The site on this death-on-curing family toxin, from a type II toxin-antitoxin system of Gemmata sp. JC673, poses a problem of mixed chemistry. Its largely helical surface interleaves hydrophobic side chains with acidic and basic ones, so a binder must cover nonpolar patches without stranding the neighboring charges. The binder here is an antibody Fv. All structures and binding effects are computed, not measured, and may be mistaken.

Target sequence: MTFLTVEQILEIHTEVIRLHGGDPAVHDHGLIESAAYQPQATFDGRYLNPTLPDMASALGFSLTSNHGFKDGNKRIGFTAMDVFLRLNGYKVEADVDDAERVALAVAAHQMNRNDFTEWVRAHIVPLTTE

Starting Fv: VH: EVQLVESGGGLVQPGGSLRLSCAASGFTLSSYEMHWVRQAPGKGLEWVAYIRTGTSAISYADSVKGRFTISADTSKNTAYLQMNSLRAEDTAVYYCARDEAGGLVPSSKFYWGQGTLVTVSS VL: DIQMTQSPSSLSASVGDRVTITCRASQSILIFLAWYQQKPGKAPKLLIYSFDTLESGVPSRFSGSRSGTDFTLTISSLQPEDFATYYCQQSFLGPVTFGQGTKVEIK

This is the structural model for those sequences.
Amino acid sequence: MTFLTVEQILEIHTEVIRLHGGDPAVHDHGLIESAAYQPQATFDGRYLNPTLPDMASALGFSLTSNHGFKDGNKRIGFTAMDVFLRLNGYKVEADVDDAERVALAVAAHQMNRNDFTEWVRAHIVPLTTE
Amino acid sequence: EVQLVESGGGLVQPGGSLRLSCAASGFTLSSYEMHWVRQAPGKGLEWVAYIRTGTSAISYADSVKGRFTISADTSKNTAYLQMNSLRAEDTAVYYCARDEAGGLVPSSKFYWGQGTLVTVSS
Amino acid sequence: DIQMTQSPSSLSASVGDRVTITCRASQSILIFLAWYQQKPGKAPKLLIYSFDTLESGVPSRFSGSRSGTDFTLTISSLQPEDFATYYCQQSFLGPVTFGQGTKVEIK
């Protein structure tokens, strides 16, 4: 299992801002650190998010809803989640408008973690093999 | 339809100058990063410079710093590469490219123009 | 800067052959790798971005894969129109960099 570091998430956010615009400033570095840790969080030697969809949703949800960046929180949430999945042999496959609706709902605190996790589970697929 | 048309190439003596243009159509230039990439005859691709007019972000390859200037005129939807103090090793086809992304999961990918040839020779 | 080391520099293959081209990044670029095809006298054409995603209109015989910092372009069954030079590109960190190119010759 390959996890994203805080440094890698910051680098991905820089790319998000470069491509889509916005202010690259960080509001709260601790919120970014907290989100980055979620996929690998453990209790009593077991992952709190035990499956790949659980880990991916924890990352995407936390980055989107914690608001650690000035701009691009919605985009960094989905981008980092998809990068994490691709590093681990999967990807998000969803209609763009549906993904936007879900990202907005998470950012507005109108979708909880469990509902977001079910959406992720329904929209991840293995990477294309030869 | 998205198009990038480069112009301004030609034959120039060492030490001379040329100004390349990249006329964009089908999109608003200020919404994207615009790049120049060159290719010497029989050689690979070498990145030269980029500009993002919305943020005034500009960067150059070390090989051209101080000699080349990238700019844009958003009213003409055109990017430019001013090339000064030209050397024989600057001989290449010069491409402009738009760096684009899609959806919520961005990825950097170039859309290329057809190129314009610059020959630096006595 | 991130160096992209591409191999082989050239290869010869017959129509119908499976062809693989590799590109190694000098440090992690995560998923941010693109592949371009260039025919003589033409501009590069995007084949694959985000290491495995085919650009619209690209035949399904083209595919991309990743193992750490090693990226592979595969042509499952080489066609006469696939005679070209192929380049990898990273755009994740620092200035954009390209691999040196792989010339594919059809025999």

Heavy- and light-chain residues carry the prefixes H: and L:, target residues carry none, and numbering is sequential along each chain. Initially, CDR-H3 lies across Leu19, Phe78 and Thr79, heavy-chain acids pair with Arg18, and the light chain covers Ile12, Val83 and Arg86. Each variant is made from the running best and compared with it.

## Position L:92

L:Phe92→Gln is predicted to give much poorer binding. The CDR-L3 phenylalanine rests against Glu11 and Ile12, whereas the glutamine variant yields no reliable model of the complex. A flexible amide is probably a poor substitute for a broad ring over this partly hydrophobic helix face.

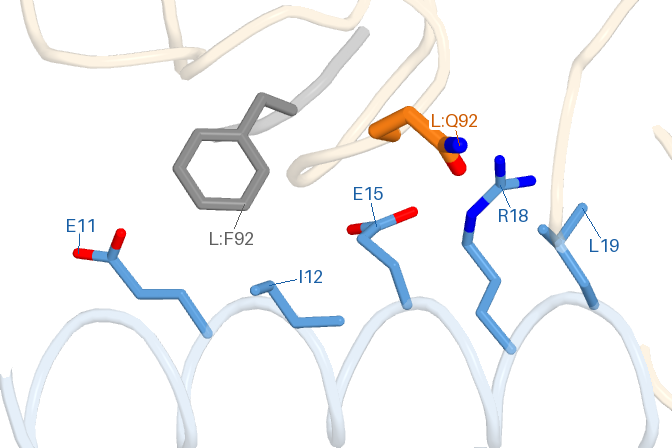
L:Phe92→Gln near Glu11 and Ile12, with the old side chain in gray, the new one in orange and target residues in blue. Throughout, dashed lines are the polar contacts of just the one model drawn; the text goes by what most predictions agree on, which may be fewer bonds.

## Position L:52

The affinity of the L:Asp52→Gln variant is estimated to be far below that of the running best. The aspartate, in CDR-L2, forms a salt bridge with Arg86. Glutamine is longer and neutral, and the binder's placement becomes uncertain, suggesting that the charge helps to locate this loop.

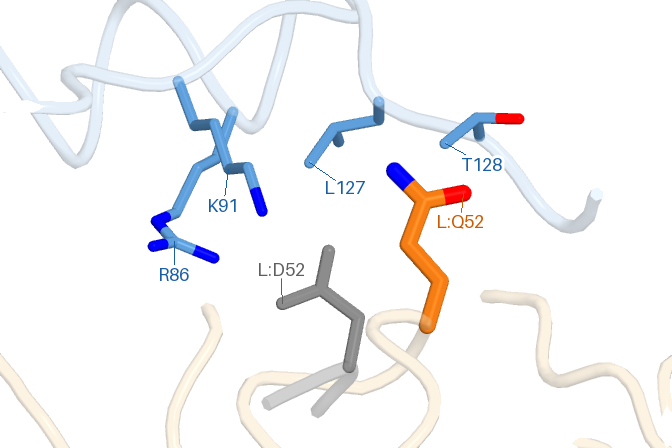
L:Asp52→Gln with Arg86, Lys91, Leu127 and Thr128.

## Positions H:104 and L:31

H:Leu104→Met/L:Ile31→Met is modelled as a much weaker binder than the running best. The CDR-H3 leucine sits among Lys74, Phe78, Ala99 and Glu100, its backbone hydrogen-bonded to Thr79, while the CDR-L1 isoleucine touches Val83 and Arg86. No dependable binding mode emerges with the methionines. Branched side chains may fit better than flexible ones, but neither mutation can be blamed individually.

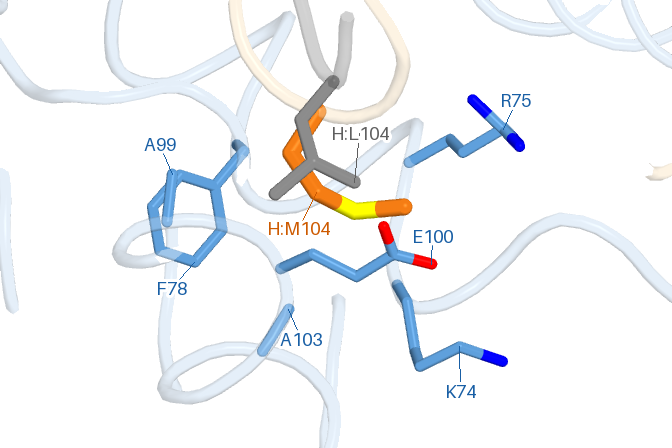
H:Leu104→Met with Lys74, Arg75, Phe78, Ala99, Glu100 and Ala103.

## Positions L:92 and L:93

The computed effect of L:Phe92→Tyr/L:Leu93→Tyr on binding is unfavorable. L:Tyr92 still lies against Glu11 and adds a hydrogen bond to it, but loses Ile12. L:Tyr93 makes no lasting contact, where leucine touched Glu11. The new hydrogen bond apparently fails to repay the lost packing, although the cost could arise at either CDR-L3 position.

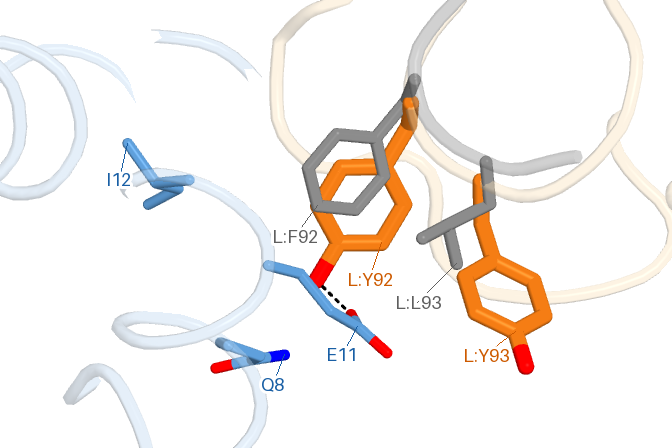
L:Phe92→Tyr/L:Leu93→Tyr with Gln8, Glu11 and Ile12.

## Position L:93

Judged against the running best, L:Leu93→Arg confers improved predicted binding. Simple packing against Glu11 becomes a salt bridge, plausibly a better match for a carboxylate than either leucine or tyrosine offers. Elsewhere, H:Leu104 gains Arg75 and H:Val105 gains Phe78, while L:Leu30 loses Leu4. This variant becomes the running best.

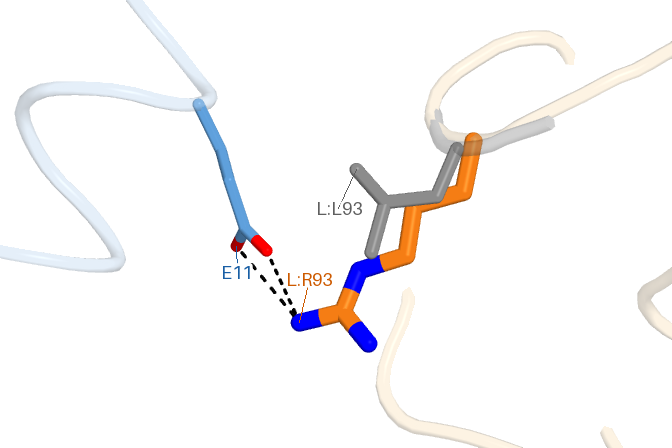
L:Leu93→Arg beside Glu11.

## Position H:103

For H:Gly103→Tyr, the prediction is much poorer binding. The CDR-H3 glycine hydrogen-bonds to Arg75 through its backbone. Tyrosine gives up that bond and lies against Arg75, Phe78, Glu100 and Ala103, while neighboring H:Leu104 loses Lys74, Arg75 and Ala103. The large ring seems to compete for the surface that the leucine already occupies.

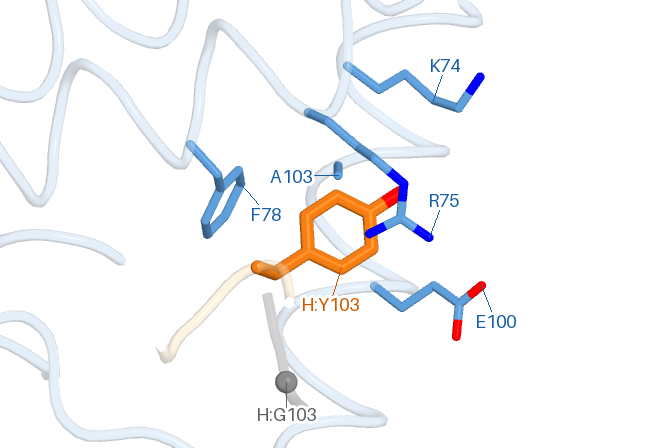
H:Gly103→Tyr with Lys74, Arg75, Phe78, Glu100 and Ala103, the old binder laid onto the new pose.

## Positions H:52 and L:92

The H:Arg52→Trp/L:Phe92→Gly variant has an estimated affinity far below that of the running best. The CDR-H2 arginine hydrogen-bonds to the backbone of Arg18 and Leu19 and touches Leu19 and His20. Tryptophan cannot reproduce its spread of donors, and glycine removes the ring covering Glu11 and Ile12. The complex cannot be modelled with confidence, and either change might be responsible.

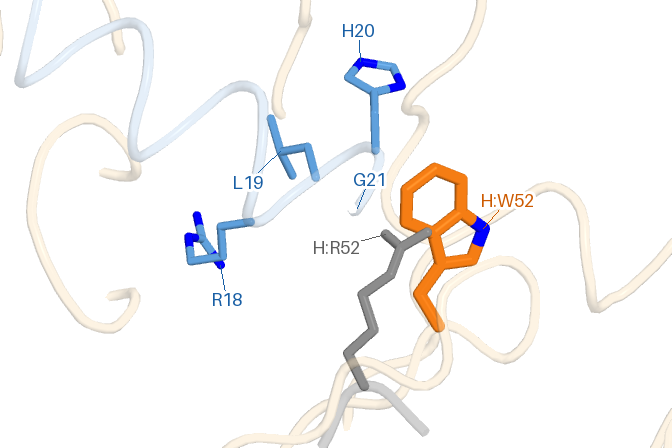
H:Arg52→Trp with Arg18, Leu19, His20 and Gly21.

## Position H:33

H:Glu33→Asp is expected to be a much weaker binder than the running best. The shorter CDR-H1 acid keeps the salt bridge to Arg18 but no longer packs against it, and the contacts of H:Leu104 with Lys74 and H:Pro106 with His20 disappear. Reach may matter as well as charge, though these modest changes hardly account for so large a penalty.

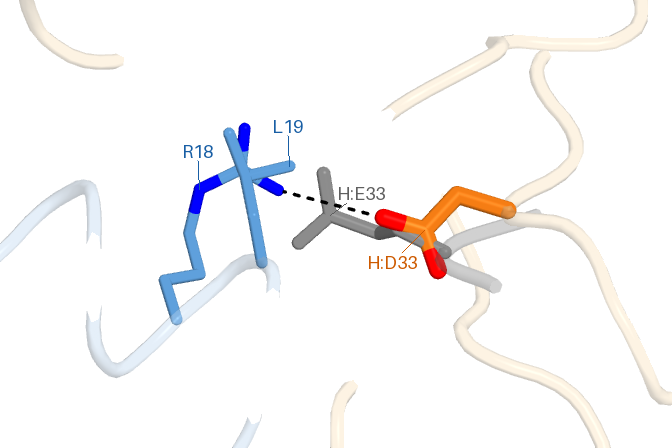
H:Glu33→Asp with Arg18 and Leu19.

## Position H:52

H:Arg52→Glu has an unfavorable predicted effect on binding. Glutamate only grazes Ile17 and Arg18, and the hydrogen bonds to the target backbone are gone. H:Leu104 also loses Lys74, Arg75 and Ala103. Although an acid might seem suited to nearby Arg18, this position probably faces carbonyl oxygens at the helix end, which need donors.

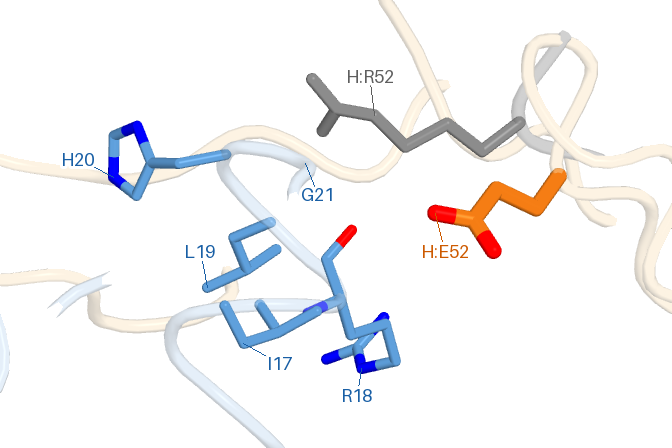
H:Arg52→Glu with Ile17, Arg18, Leu19, His20 and Gly21.

## Positions H:103 and L:31

Relative to the running best, H:Gly103→Ser/L:Ile31→Val improves computed binding. Serine, unlike tyrosine, preserves the backbone hydrogen bond to Arg75, and valine retains the isoleucine's current contacts with Val83, Arg86 and Leu87. The changes lie elsewhere: L:Ser50 hydrogen-bonds to Arg86, L:Asp52 gains a salt bridge with Lys91, and H:Tyr50 meets Arg18 as H:Asp99 releases it. The interface may settle slightly differently, but neither mutation can be credited alone. Both are carried forward.

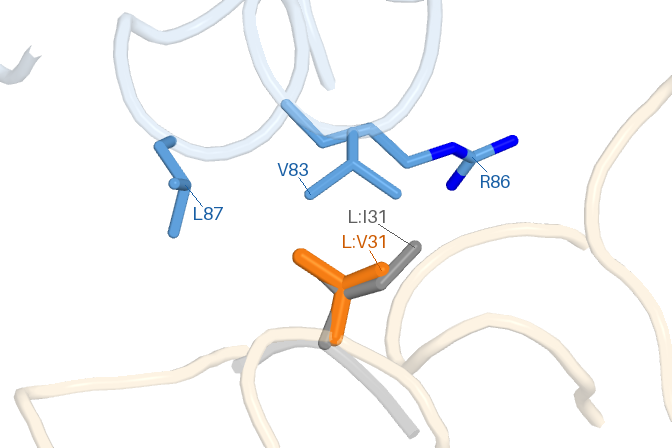
L:Ile31→Val with Val83, Arg86 and Leu87.

## Position L:52 revisited

L:Asp52→Met results in much poorer predicted binding. The aspartate now bridges Arg86 and Lys91, touches Leu127 and hydrogen-bonds to the backbone of Thr128. Methionine keeps only packing, against Leu127 and Thr128, and the framework salt bridge from L:Arg18 to Glu130 also lapses. Together with the glutamine result, this suggests that the basic patch needs a carboxylate.

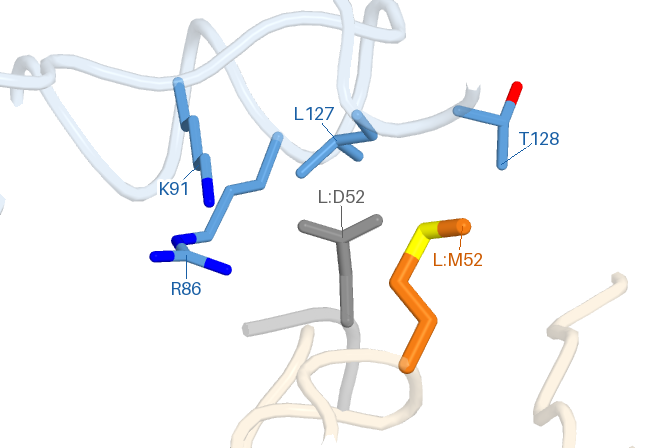
L:Asp52→Met with Arg86, Lys91, Leu127 and Thr128.

## Positions H:55 and L:32

The estimated affinity of H:Thr55→Asp/L:Phe32→Leu falls well short of the running best's. The CDR-H2 threonine touches Gly21 and the CDR-L1 phenylalanine touches Val83, but neither replacement stays in contact with the target. H:Arg52 also loses its hydrogen bond to Leu19. Leucine may be too short to reach Val83, and aspartate has no evident partner; their contributions cannot be separated.

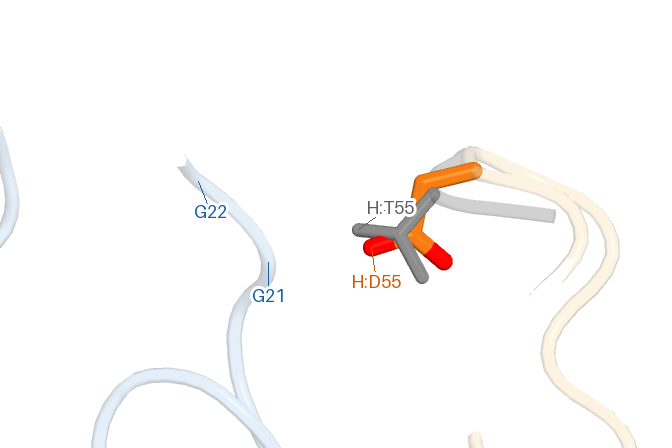
H:Thr55→Asp with Gly21 and Gly22.

## Position H:107

H:Ser107→Tyr is predicted to be a stronger binder than the running best. The CDR-H3 serine has no persistent contact, whereas tyrosine lies against Asp82 and Val83 and hydrogen-bonds to Asp82. It appears to fill vacant space with suitable chemistry, pairing a ring with the nonpolar surface and a hydroxyl with the acid. H:Asp99 also regains Arg18, although H:Tyr50 and H:Thr55 lose contacts. The mutation is retained.

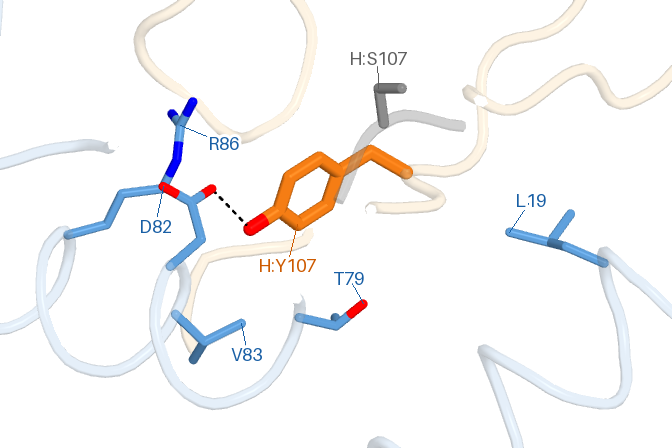
H:Ser107→Tyr with Leu19, Thr79, Asp82, Val83 and Arg86.

## Position H:54

The modelled effect of H:Gly54→Arg on binding is essentially null. Neither residue engages the target consistently, so this CDR-H2 position probably faces solvent. H:Arg52 gains packing on Leu19 while H:Asp99 loses Arg18 and Leu19, with no evident net consequence. Glycine is kept.

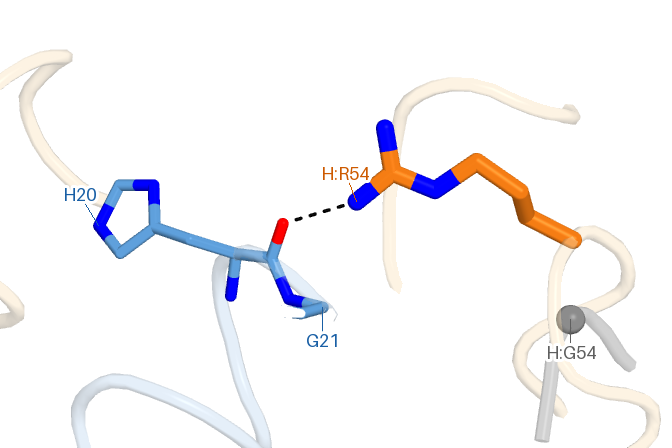
H:Gly54→Arg with His20 and Gly21.

## Positions H:52 and H:101

Compared with the running best, H:Arg52→Leu/H:Ala101→Tyr diminishes predicted binding. Leucine replaces the hydrogen bonds to the Arg18 and Leu19 backbone with packing on Leu19. In CDR-H3, tyrosine keeps the alanine's Leu19 contact, reaches His20 and itself hydrogen-bonds to the Leu19 backbone. However, H:Glu33 loses its packing on Arg18, and H:Asp99 its salt bridge. Removal of the arginine's donors or crowding by the ring could each explain the result.

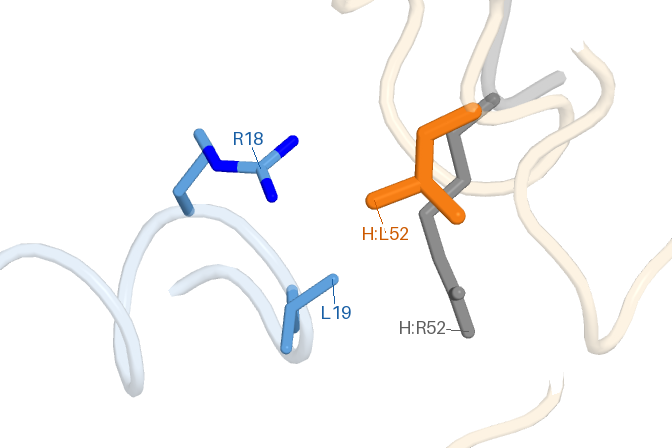
H:Arg52→Leu with Arg18 and Leu19, the old binder laid onto the new pose.

## Positions H:31 and L:30

The calculated outcome of H:Ser31→Ile/L:Leu30→Pro is much poorer binding. In CDR-H1, isoleucine loses the serine's marginal contact with Leu19. In CDR-L1, leucine packs against Gln8 and Ile12, whereas proline merely brushes Gln8, Val83 and Leu87. Lost hydrophobic cover and a constrained loop are plausible causes, but the proline is not tested alone.

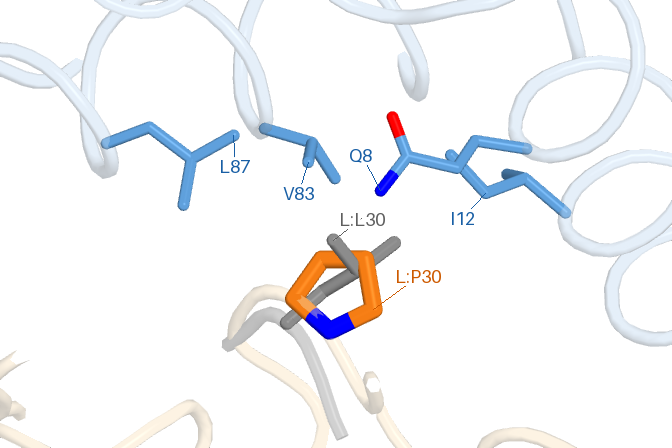
L:Leu30→Pro with Gln8, Ile12, Val83 and Leu87.

## Position L:94

The affinity of L:Gly94→Ser is estimated to be close to that of the running best. Serine gives this previously unengaged CDR-L3 position a contact with Arg18, but H:Glu33 stops packing on that residue and H:Arg52 loses its hydrogen bond to it. The gain and losses may cancel, and the mutation is not adopted.

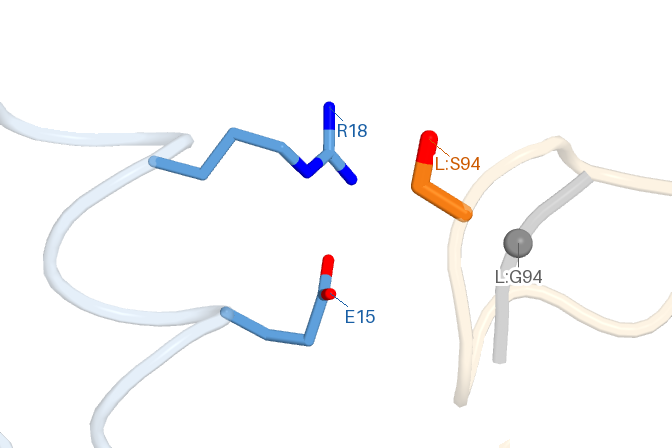
L:Gly94→Ser with Glu15 and Arg18.

## What the site favors

The best design overall combines H:Gly103→Ser/H:Ser107→Tyr/L:Ile31→Val/L:Leu93→Arg. It is predicted to bind far better than the starting Fv, and its interface is modelled with confidence.

Final Fv: VH: EVQLVESGGGLVQPGGSLRLSCAASGFTLSSYEMHWVRQAPGKGLEWVAYIRTGTSAISYADSVKGRFTISADTSKNTAYLQMNSLRAEDTAVYYCARDEAGSLVPYSKFYWGQGTLVTVSS VL: DIQMTQSPSSLSASVGDRVTITCRASQSILVFLAWYQQKPGKAPKLLIYSFDTLESGVPSRFSGSRSGTDFTLTISSLQPEDFATYYCQQSFRGPVTFGQGTKVEIK

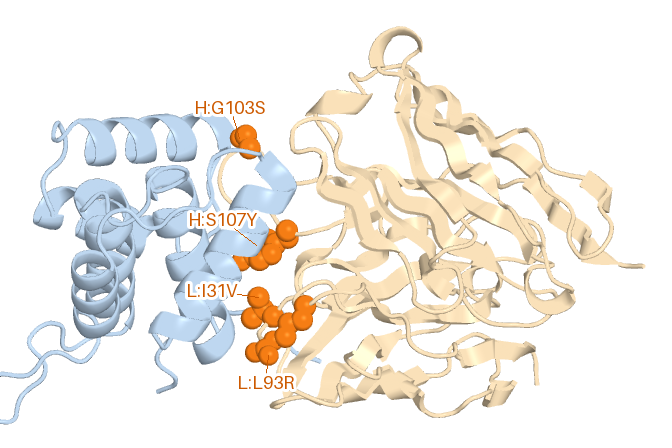
The whole final complex, with the target in pale blue, the binder in pale orange and the side chains that differ from the start as orange spheres.

The predictions favor polar side chains matched to their partners in both chemistry and length. These are a cation at L:93 for Glu11, a carboxylate at L:52 for the basic patch of Arg86 and Lys91, a full-length glutamate at H:33 for Arg18, and arginine at H:52 for the backbone of Arg18 and Leu19.

Between these anchors, the models favor close packing. CDR-H3 does best with a small residue at H:103, leaving room for H:Leu104 against Phe78, and with tyrosine at H:107 over Asp82 and Val83. L:Phe92 covers Ile12, and L:Leu30, L:Val31 and L:Phe32 complete the surface over Ile12, Val83 and Leu87, although these CDR-L1 residues and H:Leu104 are varied only in combinations.

The predictions argue against neutralizing L:52, shortening H:33, reversing the charge at H:52, removing the ring at L:92 or placing bulk at H:103. The changes tried at H:54 and L:94 offer no computed benefit, and added contacts appear to help only when they leave the neighboring anchors in place.